# Reading the interface of a minibinder on a phage protein

A tryptophan lay on one of the target's helices, flanked by acidic and basic side chains, offering a binder a broad aromatic face amid charges. The target was a phage protein from Nocardioides simplex, possibly a single domain of it, and the binder was a three-helix miniprotein of 64 residues. Nothing here was measured: the structures were computed, and every verdict on binding was drawn from them.

Target sequence: MSDVKVIDLLSESYAERLDVLWRAVDEAAKNEDRLAGSEAASGRTLDEGISDSVRLAEQYEALRAEAIEDAKANRRHVEMRLERKAWRELKEKHPPRVGDEYAKEDVDSDRAAGLNVDTASDDLLYAAIQVPEFSSRAAFDEWADKLTNGQFTTLTFAAWEHANRARFNPKALPASLTRSSATN

Starting binder: MRRPEAELVEELFERYALSPGQKERVREAARILFAFARARGEISPAEAREQLTSFIEDLLREEA

Structure prediction before any mutation:
């Protein structure tokens, strides 16, 4: 069976709140690293209780879980699957822009992505999205028109990444932050 | 590399232990993400971070 990519689109409010909390986690972690370095140099010991960064990260994950439930409740839960043939046909229909009549940035971006990123987005999403189910292209267009630009972009990148992911690792583990071994 | 994606990528590079090759793949993914953003409008920092974090975690799983 083809694998399915799941995306829960953040509301603007949750995206802002998550960004604020992420920065708080990051700041706390950096402060703790600085203090640990100072303690090593001075020979003093830190408080052994739960660190601020760990506590804030738990709050971040709780907020993220809430944002996911909001997405499910408001028709922003998306499931994607894109077959290799469909992906190839999309690239053929939307070839990369080339030549001096286009901005260099657009030429470079299209070449890296393998297709025209400006024209391909709607077709890509219509081909990839399995949930929600759309009775017609017009129904898809209507649903997509209600998305923010950030939500739409999130979906197009996810679909693009998913279409290319099969080349990288079909045996990917479930989402987990724990790693058992060293770096490469 | 343009300013928005460069700042985000460097922030993530501080958080994840990535090889030079992995960093280059993340830079490419960020460029493509922001190319889609330019074509349609804008993407918020939180939305972009979520996508690139997911990409990095998948990348590390692939090569661990």
């Amino acid at each position: 069976m083809s694998d399915v990519k799941v995306i829960d689109l953040l509301s603007e409010s949750y995206a802002e709140r998550l960004d604020v909390l992420w920065r708080a986690v990051d700041e706390a972690a950096k402060n703790e690293d600085r203090l640990a370095g100072s303690e090593a140099a001075s020979g003093r010991t830190l408080d052994e209780g739960i660190s601020d960064s760990v506590r804030l990260a738990e709050q971040y994950e709780a907020l993220r879980a809430e944002a996911i439930e909001d997405a499910k409740a408001n028709r922003r839960h998306v499931e994607m699957r894109l077959e290799r043939k469909a992906w190839r046909e999309l690239k053929e229909k939307h070839p990369p822009r080339v030549g001096d009549e286009y901005a260099k940035e657009d030429v470079d971006s299209d070449r890296a992505a393998g297709l025209n990123v400006d024209t391909a987005s709607d077709d890509l999403l219509y081909a990839a999205i399995q949930v929600p189910e759309f009775s017609s292209r017009a129904a898809f267009d209507e649903w997509a028109d209600k998305l923010t630009n950030g939500q739409f972009t999130t979906l197009t990148f996810a679909a693009w990444e998913h279409a290319n992911r099969a080349r990288f690792n079909p045996k990917a583990l479930p989402a987990s932050l724990t790693r058992s071994s060293a770096t490469n | 590399m343009r300013r928005p994606e460069a700042e985000l990528v460097e922030e993530l590079f501080e958080r994840y232990a990535l090889s030079p090759g992995q960093k280059e793949r993340v830079r490419e993914a960020a460029r493509i993400l922001f190319a889609f953003a330019r074509a349609r409008g804008e993407i918020s920092p939180a939305e972009a971070r979520e996508q690139l974090t997911s990409f990095i975690e998948d990348l590390l799983r692939e090569e661990a």

That tryptophan was the target's Trp22, with Asp19, Arg23 and Asp26 nearby. Elsewhere the target presented an aromatic patch that included Phe157 and Trp160. Each mutant was built on the best binder so far, called the template, and compared with it.

## 1. Leucine in place of Ile43

The binder's Ile43, in the loop between helices 2 and 3, rested against the target's Thr153. With leucine there, the mutant ranked lower.

Leucine still met Thr153 and also reached the target's Gly150, so lost contact did not explain the result. Isoleucine branches closer to the backbone, which may have suited the loop better.

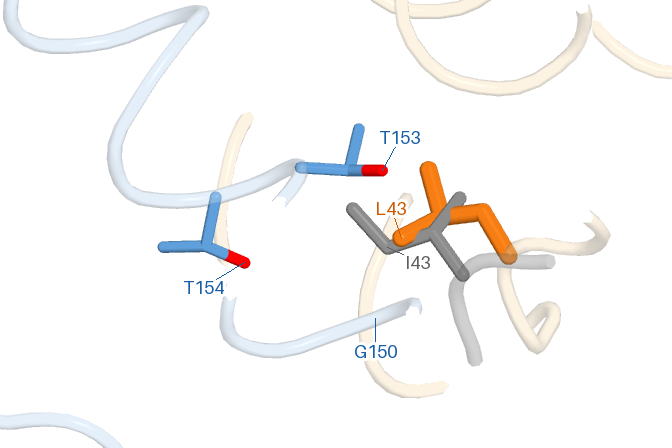
Leucine in place of Ile43 near the target's Gly150, Thr153 and Thr154, with the old side chain gray, the new one orange and target residues blue. Here and below, any dashes link polar atoms that lie close in one sampled model; some don't hold up in repeat predictions, and the text doesn't count them.

## 2. Alanine in place of Glu62

Near the end of helix 3, the binder's Glu62 lay against the target's Asn169. Alanine was predicted to strengthen binding, and this mutant became the template.

The smaller side chain kept that contact. The binder's Glu28 and Glu50 gained packing against the target's Phe168 and Arg64, respectively, while its Ala46 left the target's Asp19. Alanine favors helices, and it may have helped to shed a charge that had no salt bridge to the target.

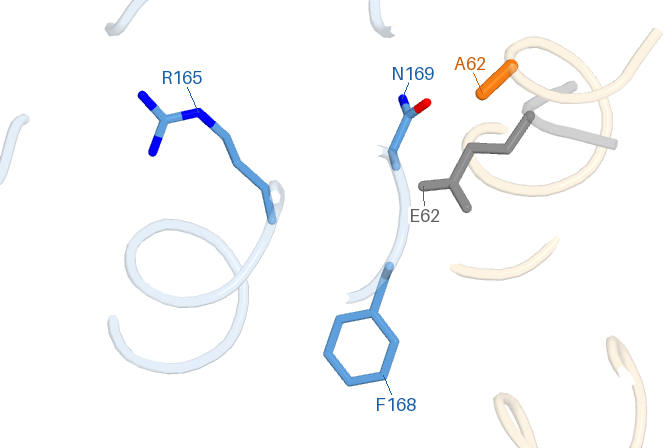
Alanine in place of Glu62, shown with the target's Arg165, Phe168 and Asn169.

## 3. Arginine in place of Leu33, histidine in place of Glu50

Leu33, on the binder's helix 2, touched the target's Phe157, and Glu50, on helix 3, formed a salt bridge with the target's Arg64. The double mutant came out behind in the prediction.

Arginine still touched Phe157, but histidine lay against the target's Leu10 without the bridge. The binder shifted, and its Arg40 lost a salt bridge to the target's Asp122, although its Arg15 gained one to Asp26. Either a charge beside the aromatic patch or the missing acid could have been responsible.

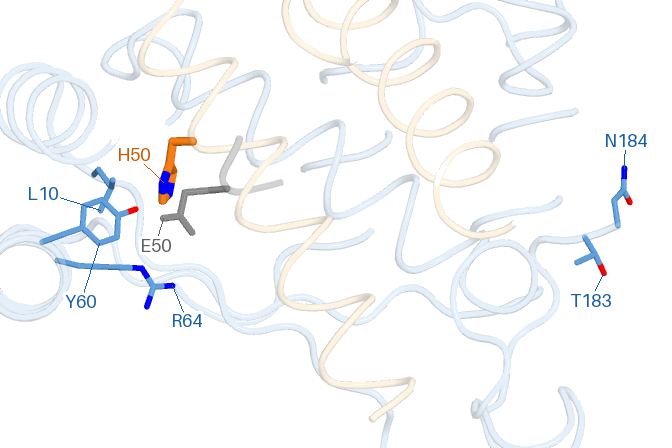
Histidine in place of Glu50, with the target's Leu10, Tyr60 and Arg64 among the residues drawn.

## 4. Glutamine in place of Ser54

Ser54, on the binder's helix 3, only grazed the target's Lys5 and Thr183. Glutamine was predicted to weaken binding.

The longer side chain merely brushed the target's Arg64, and the binder's Ala62 lost touch with the target's Asn169. The added length seemed to find no useful partner, though these small changes left the cause uncertain.

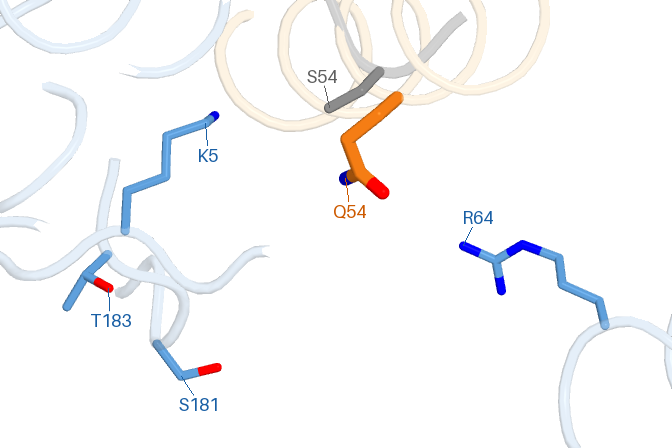
Glutamine in place of Ser54, near the target's Lys5, Arg64, Ser181 and Thr183.

## 5. Proline in place of Arg38

Late in helix 2, the binder's Arg38 lay along the target's Glu105, formed a salt bridge with it and hydrogen-bonded to Ser109. The proline mutant ranked far lower.

Proline touched the target's Asn149 instead, and a backbone hydrogen bond between the binder's Glu42 and the target's Gly150 disappeared. Proline cannot replace arginine's polar contacts and lacks the backbone amide hydrogen that a helix uses, so both losses probably mattered.

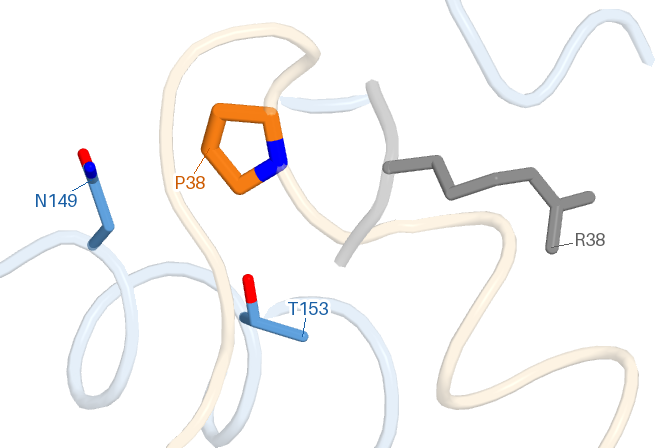
Proline in place of Arg38 near the target's Asn149 and Thr153, with the old binder laid onto the new pose.

## 6. Arginine in place of Asp58

Asp58, on the binder's helix 3, sat close to another acid, the target's Glu161. Reversing its charge left the ranking about the same, and the template kept aspartate.

Arginine formed a salt bridge with Glu161 but also approached the target's positive Lys5 and Arg165. In such mixed surroundings, one repulsion was probably traded for another.

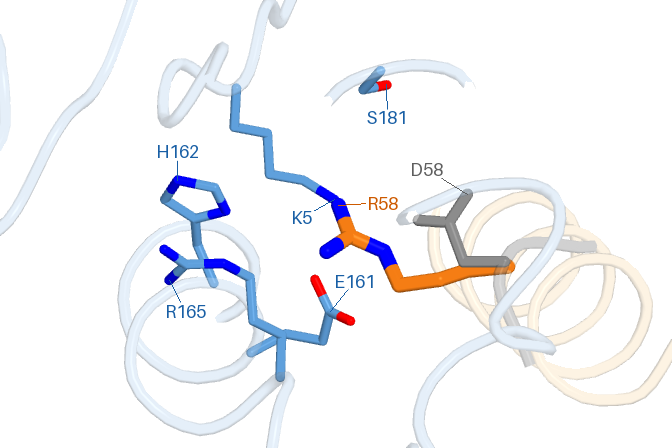
Arginine in place of Asp58, with the target's Lys5, Glu161 and Arg165 among its neighbors.

## 7. Isoleucine in place of Arg38, methionine in place of Glu42

The binder's Arg38 engaged the target's Glu105 and Ser109, while Glu42, in the following loop, made its backbone hydrogen bond to the target's Gly150. This mutant came out far behind in the prediction.

It could not be placed reliably on the target, so no new contacts could be read. Losing arginine's polar interactions would fit the proline result, but methionine's share of the damage was unknown.

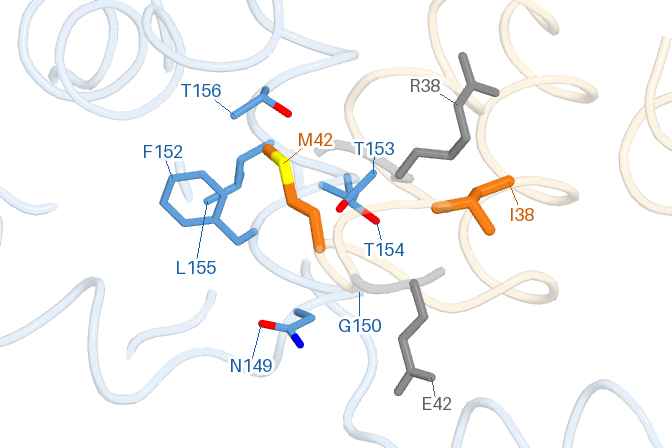
Methionine in place of Glu42 and isoleucine in place of Arg38, laid onto the earlier design's pose beside the target's Asn149, Gly150 and Phe152 through Thr156.

## 8. Histidine in place of Arg15, valine in place of Ile32

On helix 1, the binder's Arg15 lay against the target's Trp22. On helix 2, Ile32 touched the target's Ala112, Ala113, Phe157 and Trp160. Together the mutations ranked higher, and both entered the template.

Histidine kept the Trp22 contact and added packing and a hydrogen bond with the target's Asp26. Valine kept all of isoleucine's partners except Phe157. The binder's Ala35 settled against the target's Ser109, and the backbone bond from its Glu42 vanished, suggesting that this bond was dispensable. A ring that also hydrogen-bonds plausibly suited the Trp22 region, and valine may have fitted more easily, but neither was tested alone.

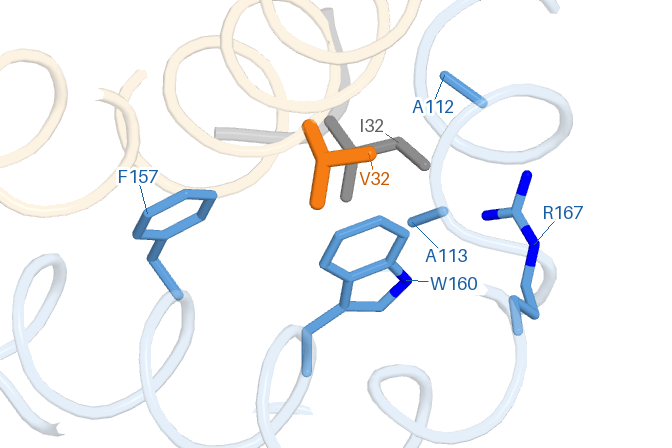
Valine in place of Ile32, among the target's Ala112, Ala113, Phe157, Trp160 and Arg167.

## 9. Valine in place of Arg31

Arg31, on the binder's helix 2, made only glancing contact with the target's Ala112. Valine came out level in the prediction and was not kept.

It packed against Ala112, and the binder's Ala35 reached the target's Val117. These gains may have been too small to matter, or offset by valine's weaker preference for helices.

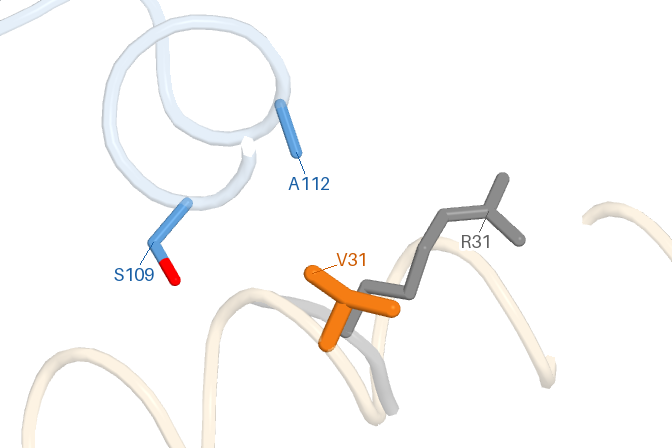
Valine in place of Arg31, beside the target's Ser109 and Ala112.

## 10. Arginine in place of Gly41

The binder's Gly41, in the loop after helix 2, scarcely reached the target's Asn149. Arginine was predicted to weaken binding sharply.

It found no consistent partner on the target. Some contacts formed elsewhere, but the binder's Arg38 lost its hydrogen bond to the target's Ser109. Glycine allows backbone angles that strain other residues, so it probably served to shape the turn.

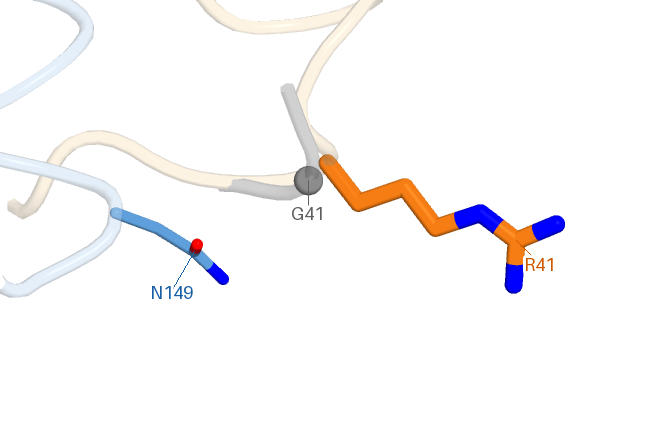
Arginine in place of Gly41, shown with the target's Asn149.

## 11. Aspartate in place of Glu50

In this template, Glu50 on the binder's helix 3 touched the target's Leu10 and formed a salt bridge with Arg64. Shortening it made no clear difference to predicted binding, and glutamate stayed.

Aspartate gave up Leu10 but preserved the bridge. Charge therefore seemed more important than length here, consistent with the poorer showing of the double mutant containing histidine.

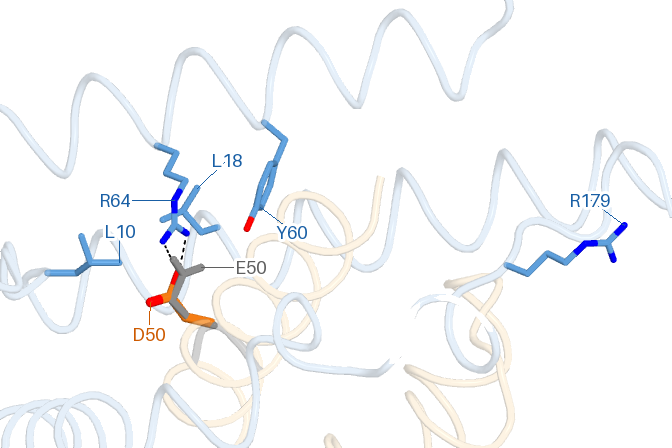
Aspartate in place of Glu50, with the target's Leu10, Tyr60 and Arg64 among the surrounding residues.

## 12. Leucine in place of Arg49

Arg49, on the binder's helix 3, formed a salt bridge with the target's Asp19 and lay against Trp22, though it also sat near the like-charged Arg23. Leucine ranked lower.

The Trp22 contact survived, while the bridge and the repulsion both disappeared. Pairing with Asp19 was apparently worth more than escaping Arg23.

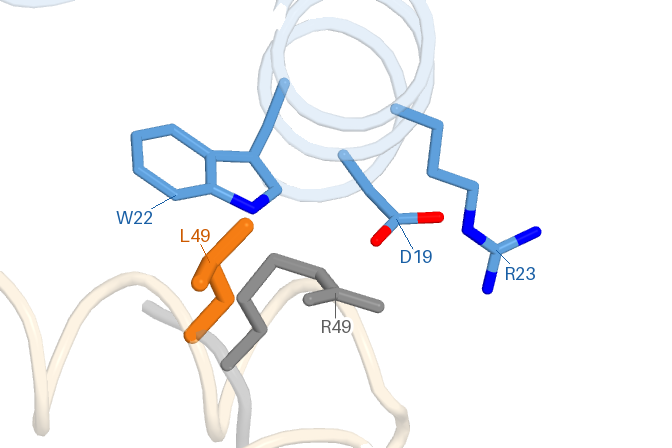
Leucine in place of Arg49, facing the target's Asp19, Trp22 and Arg23.

## 13. Serine in place of Ala35

The binder's Ala35, on helix 2, rested against the target's Ser109. The serine mutant ranked about even with the template, which stayed unchanged.

Serine kept the contact and added a hydrogen bond to Ser109. Such a bond replaces bonds to water, which may explain why it brought no clear gain.

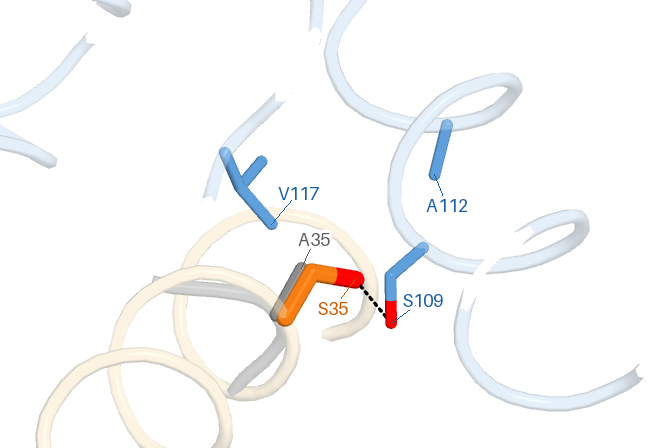
Serine in place of Ala35, near the target's Ser109, Ala112 and Val117.

## 14. Glycine in place of Glu28, glutamine in place of Arg49

Glu28, on the binder's helix 2, formed a salt bridge with the target's Arg167, while Arg49 engaged the target's Asp19 and Trp22. In the prediction, this pair of mutations came out behind.

Glycine just skimmed the target's Ala112, and glutamine held no lasting contact. The binder shifted, pulling its His15 off the target's Trp22 and its Ala35 and Arg38 off Ser109. Lost salt bridges and a helix loosened by glycine could each have contributed.

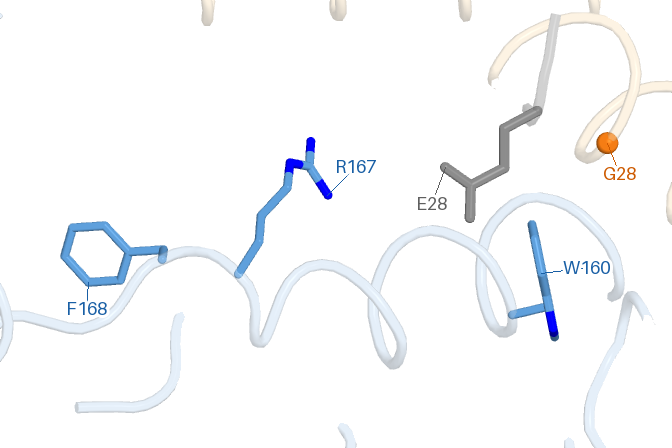
Glycine in place of Glu28, shown with the target's Trp160, Arg167 and Phe168.

## 15. Glutamine in place of Leu33, phenylalanine in place of Arg49

The binder's Leu33 lay against the target's Phe157, and its Arg49 against Asp19 and Trp22. Replacing both was predicted to weaken binding.

Glutamine still met Phe157, but phenylalanine found no stable contact, even with the target's tryptophan nearby. The binder's Glu50 also lost its bridge to the target's Arg64. Removing Arg49 might have sufficed to explain the result, so the effect of glutamine remained open.

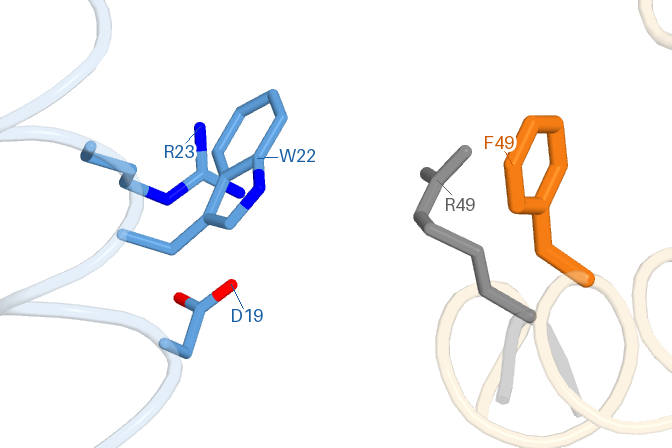
Phenylalanine in place of Arg49, near the target's Asp19, Trp22 and Arg23.

## 16. Asparagine in place of Arg49

The binder's Arg49, paired with the target's Asp19 and lying on Trp22, was exchanged for a short, neutral amide. This mutant ranked lower than the template.

Asparagine touched Trp22 but made no salt bridge. As with leucine, reaching the ring seemed insufficient without a positive charge for Asp19.

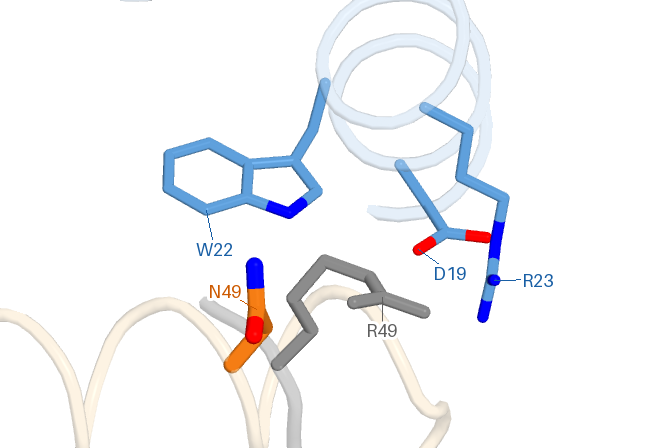
Asparagine in place of Arg49, beside the target's Asp19, Trp22 and Arg23.

## What the target asked of a binder

The best design was mutant 8, carrying histidine in place of Arg15, valine in place of Ile32 and alanine in place of Glu62. It ranked higher than the starting binder, and its interface was predicted with confidence.

Final binder: MRRPEAELVEELFEHYALSPGQKERVREAARVLFAFARARGEISPAEAREQLTSFIEDLLRAEA

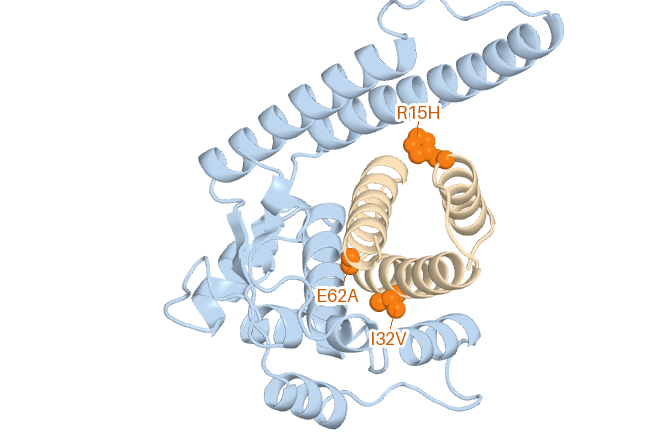
The final complex, with the target pale blue, the binder pale orange and side chains that differ from the start as orange spheres.

The predictions favored a nonpolar face on the binder's helix 2, with Ala29 and Leu33 against the target's Phe157, and Val32 and Phe36 against its Ala113 and Trp160. Support for this came mainly from the modelled contacts, since Ala29 and Phe36 were never mutated, and Leu33 and Ile32 only in pairs.

Around that face, the predictions favored matched charges: the binder's Arg38 for the target's Glu105, Arg49 for Asp19, and an acid at position 50 for Arg64. Arg49 had the clearest evidence, as every mutant lacking it fell behind. The binder's His15, introduced together with Val32, appeared to suit the target's Trp22 and Asp26.

The predictions also favored keeping Gly41 and Ile43 in the binder's loop, and small residues at positions 54 and 62. They argued against proline at position 38, a bulky residue at 41 and a neutral one at 49. Extra contacts at binder positions 31, 35 and 58 brought no clear predicted benefit.